A minibinder against a response regulatory domain from Acidobacteriota

The starting design is an 85-residue minibinder that lays its first two helices against a response regulatory domain-containing protein from Acidobacteriota.

Target sequence: MKPLNVVIAQRECKTAETLARDLQNHFKMIAVARDLEEMRRTVPKHRADVAIIDLEAASLIEVDQLRREYPELTIVCTHRLADEGMWQAALSSGAQDCCHPSDVRSIVLAASRTQVMSRTTAA

Starting binder sequence: SEEELRERQAEVLRNILIEAASIIEDFRAYKRAGASPEELRERAEFIIDAVRPKIIYRMEAAGFPPEEIRKMVDEFVDGMKRELQ

Computed backbone of the complex, before any changes:
């Protein structure tokens, strides 16, 4: 179990519950936020190390804003159609990765990596 | 067109290589933090299991032939194994 605190924001409650269950043995604490507004309050409340954000629940502009507000926060984006273009756009906005929400291994890997240099991570 | 295909393939390959380098550097940091040999093997196996299918999926989607996909996967796996030595 990693000593990281995670906050999840997914558009669909069922997806959020499934993801939280799949991740529960990988992280110290997992909180679910219904939307990005709640996530912004939840990040400091739980001292979140990682935010897993559904791009159907938040825009890439909002991801960039969250990254700037919390430079130490690792952001992993999820999308059901996580193709190469969406991956590039997410990284440009400061995310560590963009994964399918069912791809537990990729999400855990992205969440547990040191924030890695990309053209946008230094913002 | 053939030009558009080659541009997409080059982009995908560059992104895979950037991501792979980043992952290997993170693994080196994990080693420097004092992970035991068993922890290193477990982490490397986890990384390989997570990354291999992504390399395959992305390269297939970009139209790479199977031989080139196998070569890229082998290079990544070998790179990770070298980090265990």
């Amino acid at each position: 179990m990693k000593p990281l605190n995670v906050v999840i924001a997914q558009r669909e409650c069922k997806t959020a519950e499934t993801l939280a269950r799949d991740l529960q043995n990988h992280f110290k604490m997992i909180a679910v936020a219904r939307d990005l507004e709640e996530m912004r309050r939840t990040v400091p409340k739980h001292r979140a190390d990682v935010a897993i954000i559904d791009l159907e629940a938040a825009s890439l502009i909002e991801v960039d804003q969250l990254r700037r507000e919390y430079p130490e926060l690792t952001i992993v984006c999820t999308h059901r159609l996580a193709d190469e273009g969406m991956w590039q756009a997410a990284l440009s906005s400061g995310a560590q990765d963009c994964c399918h929400p069912s791809d537990v291994r990729s999400i855990v890997l992205a969440a547990s990596r040191t924030q890695v240099m990309s053209r946008t991570t230094a913002a | 067109s053939e030009e558009e295909l080659r541009e997409r393939q080059a982009e995908v390959l560059r992104n895979i290589l950037i991501e792979a380098a980043s992952i290997i550097e993170d693994f080196r940091a994990y080693k420097r933090a004092g992970a035991s040999p068993e922890e290193l093997r477990e982490r490397a196996e986890f990384i390989i299991d997570a990354v291999r299918p992504k390399i395959i999926y992305r390269m297939e989607a970009a139209g790479f032939p199977p031989e080139e996909i196998r070569k890229m996967v082998d290079e990544f796996v070998d790179g990770m194994k070298r980090e265990l030595q």

The binder's first helix runs from the target's Glu84, Trp87 and Gln88 to its Arg113 and Thr114. The second covers the target's Arg105, Val108, Leu109 and Ser112 and forms salt bridges to Asp97 and Glu84. All structures and outcomes here are computed predictions, not laboratory measurements. Each mutation is made in the binder, and each mutant is compared with the running best.

With glutamine in place of Glu11 and serine in place of Ala33, the first mutant scores above the starting design and becomes the running best. Gln11 packs and hydrogen-bonds with the target's Gln88 just as the glutamate does, while neither residue at 33 makes steady contact. Removing a negative charge near the target's Glu84 may help, but the two mutations cannot be credited separately.

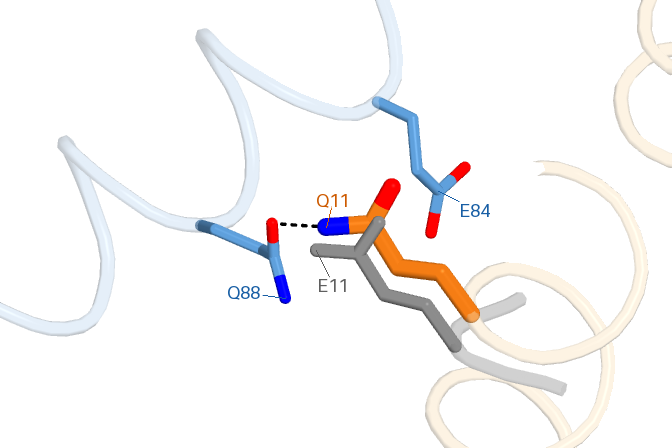
Glutamine in place of Glu11 near Glu84 and Gln88, with the old side chain gray, the new one orange and target residues blue. The close-ups each come from a single predicted structure, whose polar contacts are dashed; only those that persist from model to model count as bonds in the text.

Tyrosine in place of Ala50 scores far below the running best. The alanine rests against the target's Arg105, whereas the ring also reaches Ser106 and Leu109. The binder shifts and its Arg43 loses a hydrogen bond to the target's Ser112, suggesting that the bulk cannot be accommodated.

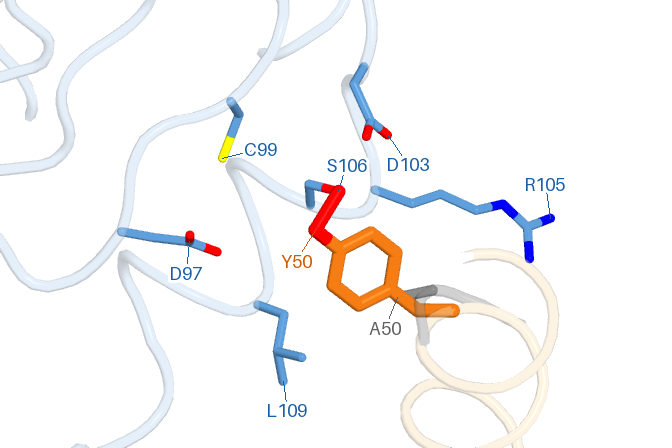
Tyrosine in place of Ala50, with the target's Arg105, Ser106 and Leu109.

A mutant with histidine in place of Asp49 scores below the running best. The aspartate only grazes the target's Arg105, and the histidine lies more fully against it. The added contact may not make up for removing a negative charge near arginine, though the contacts leave the cause uncertain.

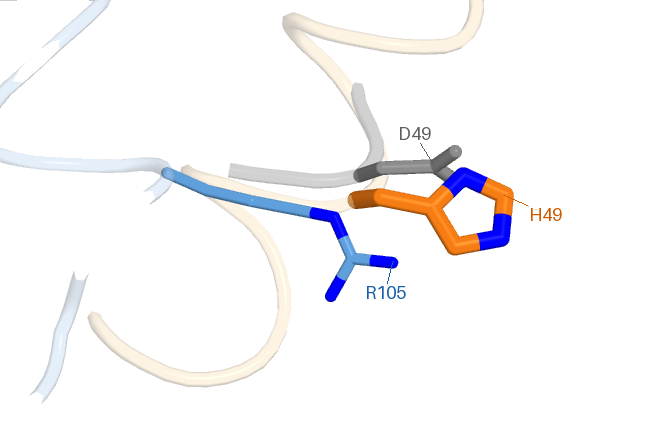
Histidine in place of Asp49, beside the target's Arg105.

Serine in place of Ala50 scores far below the running best. Both residues touch the target's Arg105, so the contacts do not explain the drop. Possibly the hydroxyl is poorly satisfied in this close packing, or serine supports the helix less well.

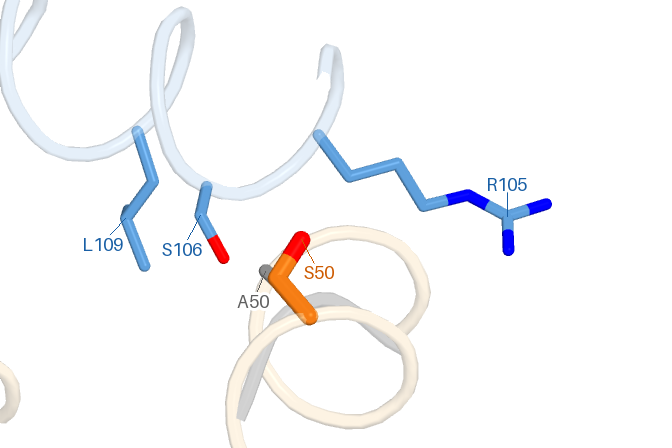
Serine in place of Ala50, with the target's Arg105, Ser106 and Leu109.

With leucine in place of Lys54, the design scores far below the running best. The lysine forms a salt bridge with the target's Asp97, which leucine cannot do, and the mutant has no reliable predicted placement. This charge pair probably helps locate the second helix.

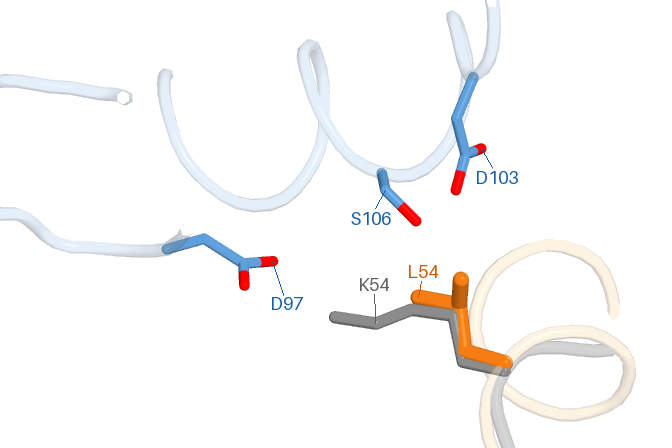
Leucine in place of Lys54, overlaid on the earlier pose with the target's Asp97, Asp103 and Ser106.

Arginine in place of Lys54 scores above the running best and is carried forward. The salt bridge to the target's Asp97 persists. Arginine's longer reach and flat guanidinium group, with its several hydrogen-bond donors, may meet the carboxylate better than lysine's amine does.

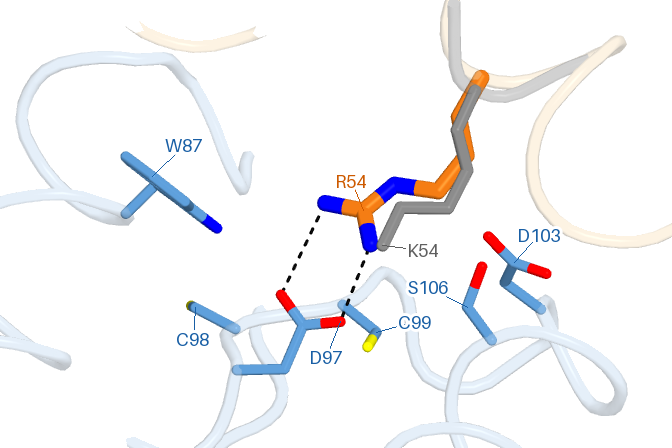
Arginine in place of Lys54, with target residues including Trp87, Asp97 and Asp103.

Glycine in place of Asp26 scores far below the running best. By this stage the aspartate both packs against the target's Arg113 and forms a salt bridge with it. Glycine offers neither and tends to loosen helices, which may be why the mutant cannot be placed with confidence.

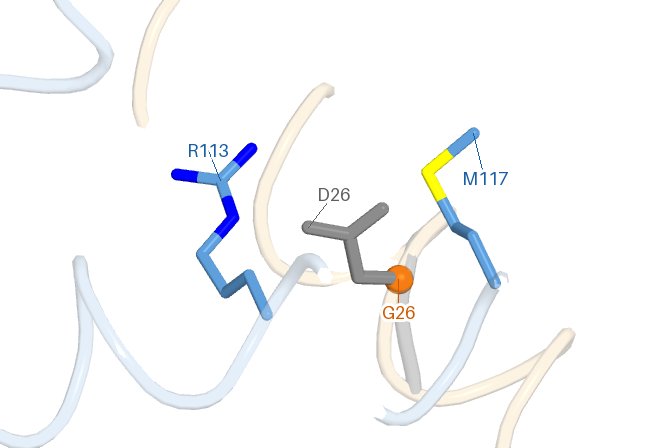
Glycine in place of Asp26, overlaid on the earlier pose with the target's Arg113 and Met117.

Together, leucine in place of Asn15 and isoleucine in place of Tyr30 score far below the running best. Leu15 keeps the asparagine's contact with the target's Trp87 and adds Leu91, but cannot hydrogen-bond to Glu84. Neither residue at 30 touches the target steadily. The binder shifts, gaining a salt bridge from its Arg8 to the target's Glu84 while losing polar links from its Gln11, Arg43 and Arg58. Either mutation could be responsible.

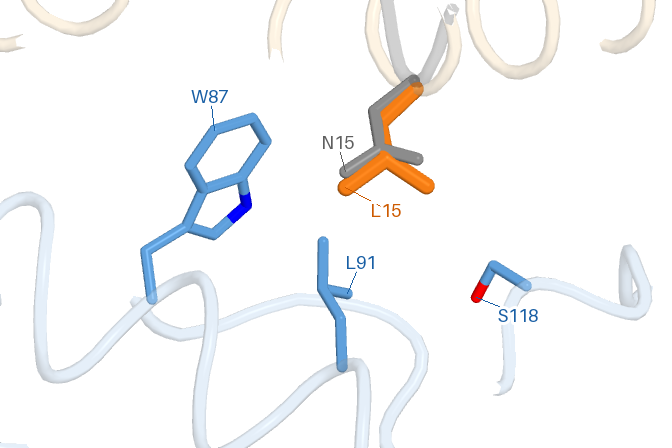
Leucine in place of Asn15 near the target's Trp87 and Leu91, with the old binder overlaid on the new pose.

Lysine in place of Gln11 scores level with the running best, and the glutamine stays. The hydrogen bond to the target's Gln88 gives way to glancing contacts with Glu84, Gly85 and Gln88. Either that bond matters little, or a positive charge near Glu84 compensates for it.

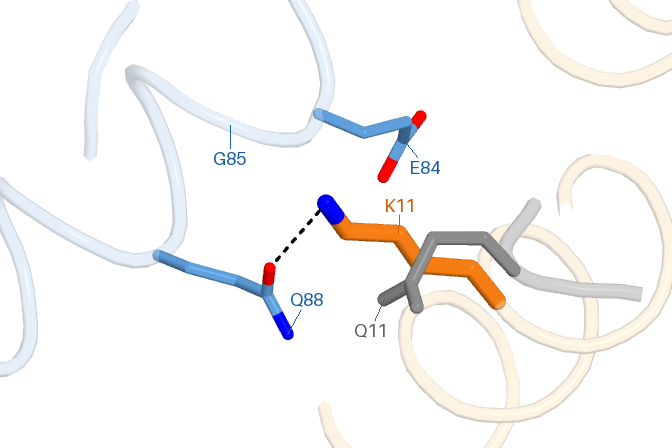
Lysine in place of Gln11, with the target's Glu84, Gly85 and Gln88.

A mutant with tryptophan in place of Arg43 scores above the running best and succeeds it. The arginine's hydrogen bond to the target's Ser112 is exchanged for packing across Lys2, Leu109, Ser112 and Arg113, and the binder's Ile23 regains contact with Arg113. The broad indole probably suits a patch built from leucine and the hydrocarbon stems of basic residues, and it brings no positive charge to repel them.

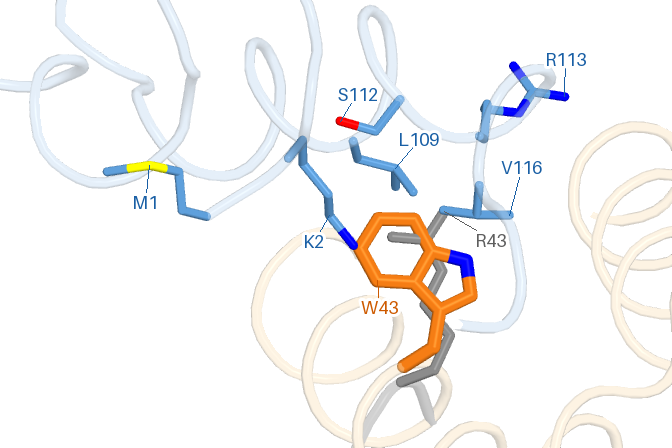
Tryptophan in place of Arg43, with target residues including Lys2, Leu109, Ser112 and Arg113.

Phenylalanine in place of Tyr30, combined with lysine in place of Ala50, scores far below the running best. Both rings at 30 touch the target's Val116, and both residues at 50 touch Arg105 and Leu109. Despite new contacts at the target's Glu84 and Trp87, the binder's Asp26, Trp43 and Phe46 each lose a packing partner. A long cation beside Arg105 is the likelier cause, given the other results at 50, but it is not tested alone.

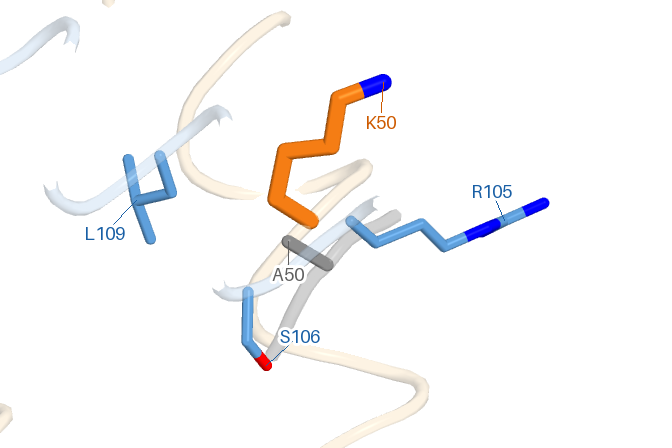
Lysine in place of Ala50, with the target's Arg105, Ser106 and Leu109.

Leucine in place of Phe46 scores below the running best. The phenyl ring spans the target's Arg105, Val108 and Leu109, while leucine reaches only Leu109. The binder's Asp26 also stops packing against Arg113, although its Ala29 picks up the target's Thr120. The patch appears to need breadth as well as hydrophobicity.

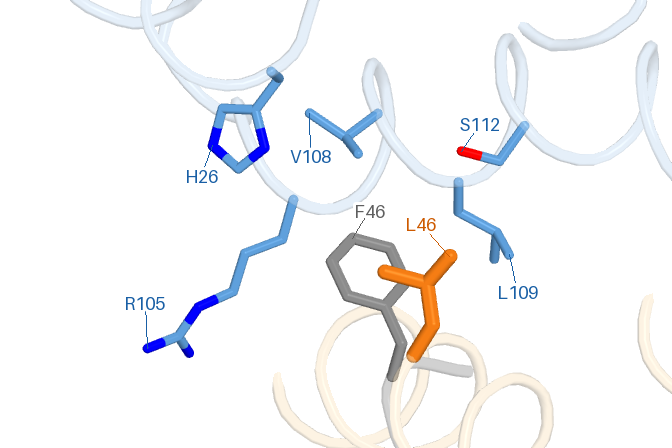
Leucine in place of Phe46, with target residues including Arg105, Val108 and Leu109.

With tyrosine in place of Asp49, the design scores about the same as the running best, and the aspartate is retained. Tyrosine turns a slight touch on the target's Arg105 into packing and hydrogen bonds. These may just offset the lost charge, as histidine's packing alone does not.

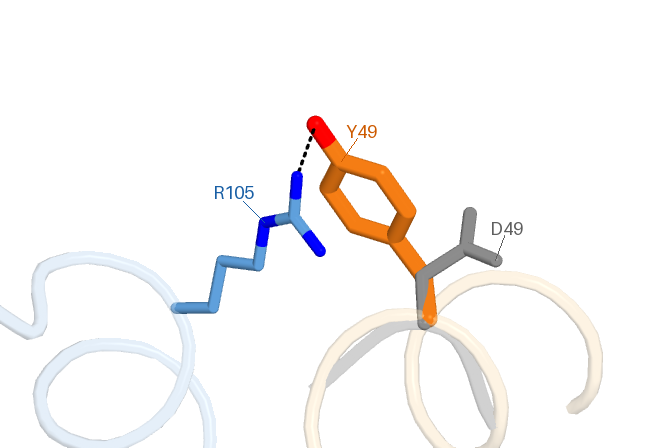
Tyrosine in place of Asp49, beside the target's Arg105.

Valine in place of Ile23 scores below the running best. Isoleucine lies against the target's Arg113, but valine, one carbon shorter, only brushes it and Leu109. The binder's Ser22 also loses a backbone hydrogen bond with Arg113, so the extra carbon may help hold that arginine in position.

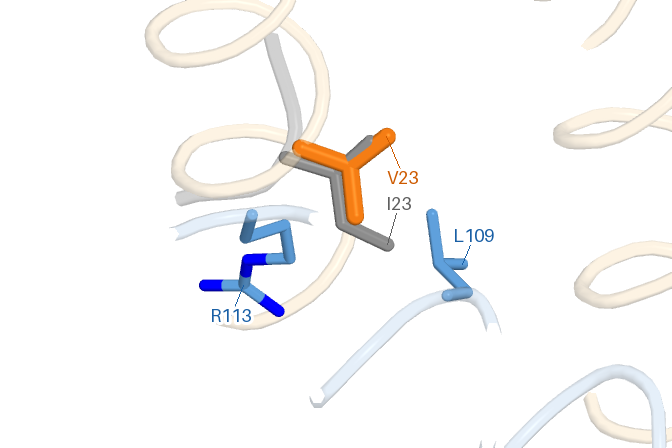
Valine in place of Ile23, with the target's Leu109 and Arg113.

The mutant with arginine in place of Val12 and glutamate in place of Asp26 scores below the running best. Arg12 adds a salt bridge to the valine's contact with the target's Glu84, and Glu26 preserves both packing and charge pairing with Arg113. However, the binder's Ser22 and Trp43 each lose an interaction with Arg113. The longer acid may displace that arginine, though the effects of the two mutations cannot be separated.

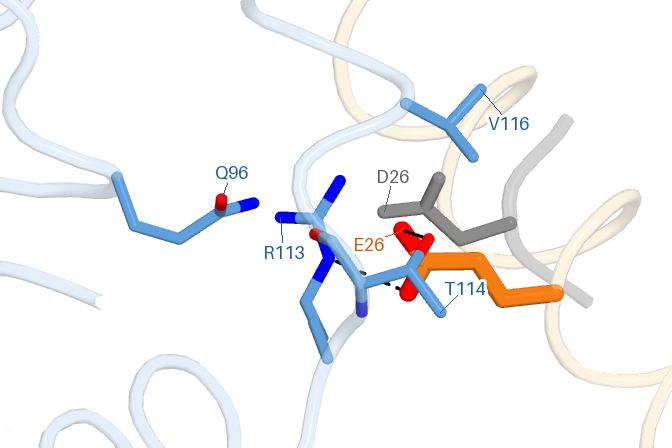
Glutamate in place of Asp26, with target residues including Arg113, Thr114 and Val116.

Glycine in place of Arg58 scores far below the running best. The salt bridge to the target's Glu84 disappears, and the prediction settles on no dependable binding mode. Losing all side-chain contact and weakening the helix may both contribute.

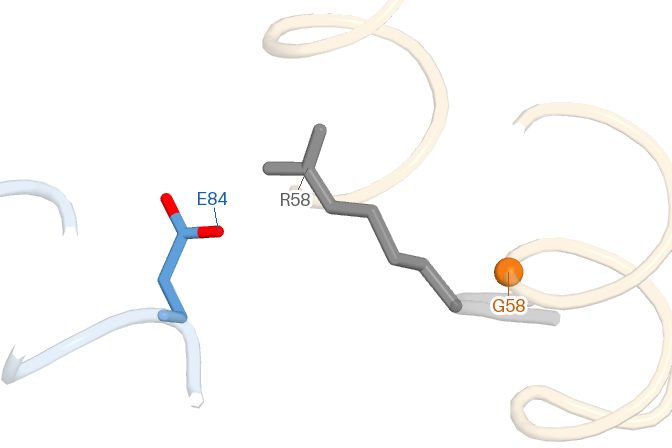
Glycine in place of Arg58, with the target's Glu84.

Leucine in place of Trp43 scores far below the running best. It gives up the indole's contacts with the target's Lys2, Leu109, Ser112 and Arg113 and touches only Met117. Other contacts form with Met117 and Arg119, while the binder's Asp26 and Ala50 lose packing on Arg113 and Leu109, respectively. Leucine seems too short to span this site, and it also lacks arginine's ability to hydrogen-bond to Ser112.

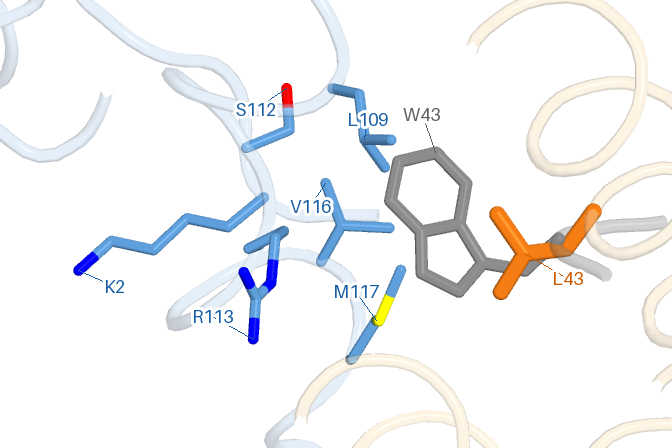
Leucine in place of Trp43, with target residues including Lys2, Leu109, Ser112, Arg113 and Met117.

With glutamine in place of Asn15 and valine in place of Arg58, the design scores below the running best. Gln15 touches the target's Trp87 and Leu91, and Val58 touches Glu84 and Trp87, but the hydrogen bond and salt bridge to Glu84 are gone. The binder shifts, and its Glu19 takes over from its Asp26 in pairing with the target's Arg113. The new contacts apparently fail to replace the old, although neither mutation is isolated.

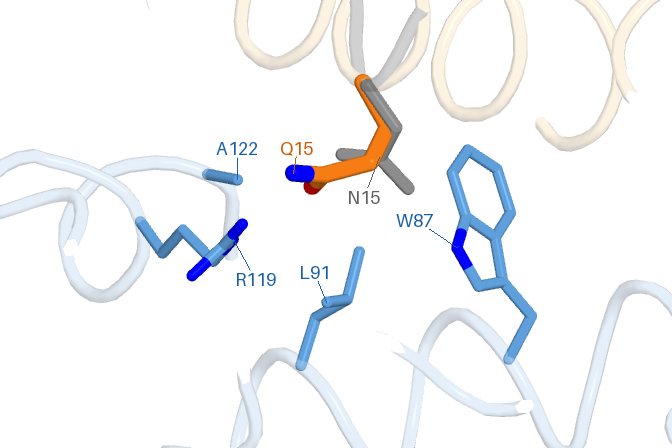
Glutamine in place of Asn15 near the target's Trp87 and Leu91, with the old binder overlaid on the new pose.

Aspartate in place of Phe46 scores far below the running best. The ring's packing across the target's Arg105, Val108 and Leu109 is lost, and no convincing complex is predicted. Even with an arginine nearby, a small carboxylate probably fits poorly against valine and leucine.

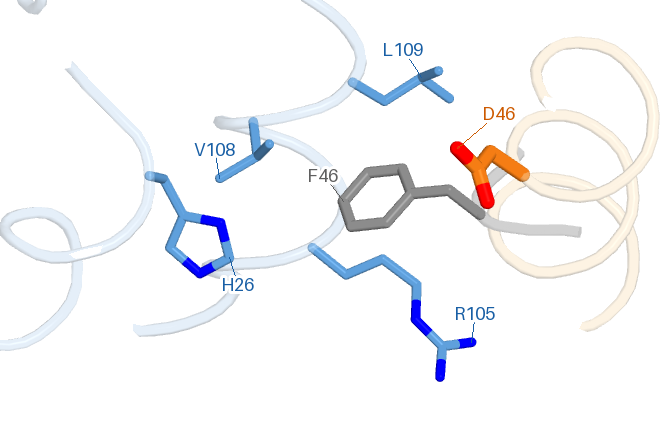
Aspartate in place of Phe46, with the target's His26, Arg105, Val108 and Leu109.

The best design overall carries Gln11, Ser33, Trp43 and Arg54. It scores far above the starting design, and its interface is predicted with confidence.

Final binder sequence: SEEELRERQAQVLRNILIEAASIIEDFRAYKRSGASPEELREWAEFIIDAVRPRIIYRMEAAGFPPEEIRKMVDEFVDGMKRELQ

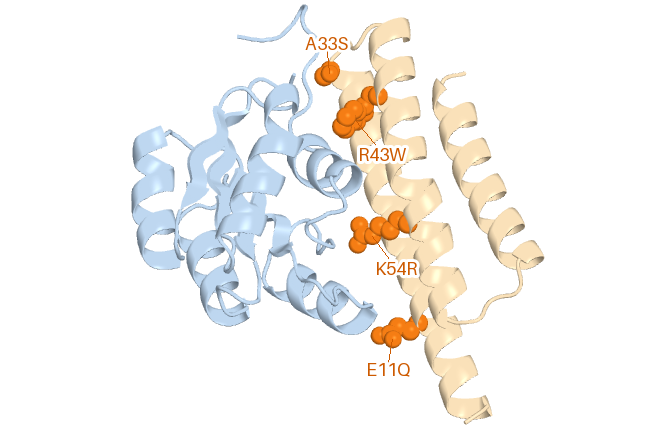
The final complex, with the target pale blue, the binder pale orange and the side chains that differ from the start as orange spheres.

The predictions favor a binder that covers the target's surface around Leu109 with broad aromatic rings, tryptophan at binder position 43 and phenylalanine at 46, with a small, nonpolar alanine at 50. They favor arginines at 54 and 58 to pair with the target's Asp97 and Glu84, and aspartate at 26 with isoleucine at 23 to hold the target's Arg113. Asparagine at 15 is worth keeping for its bond to Glu84, though that evidence comes only from double mutants. Binder positions 11 and 49 allow some variety without further gain. The changes to avoid are shrinking the aromatic rings or the isoleucine, adding bulk or polarity at 50, and removing the charges at 26, 54 or 58.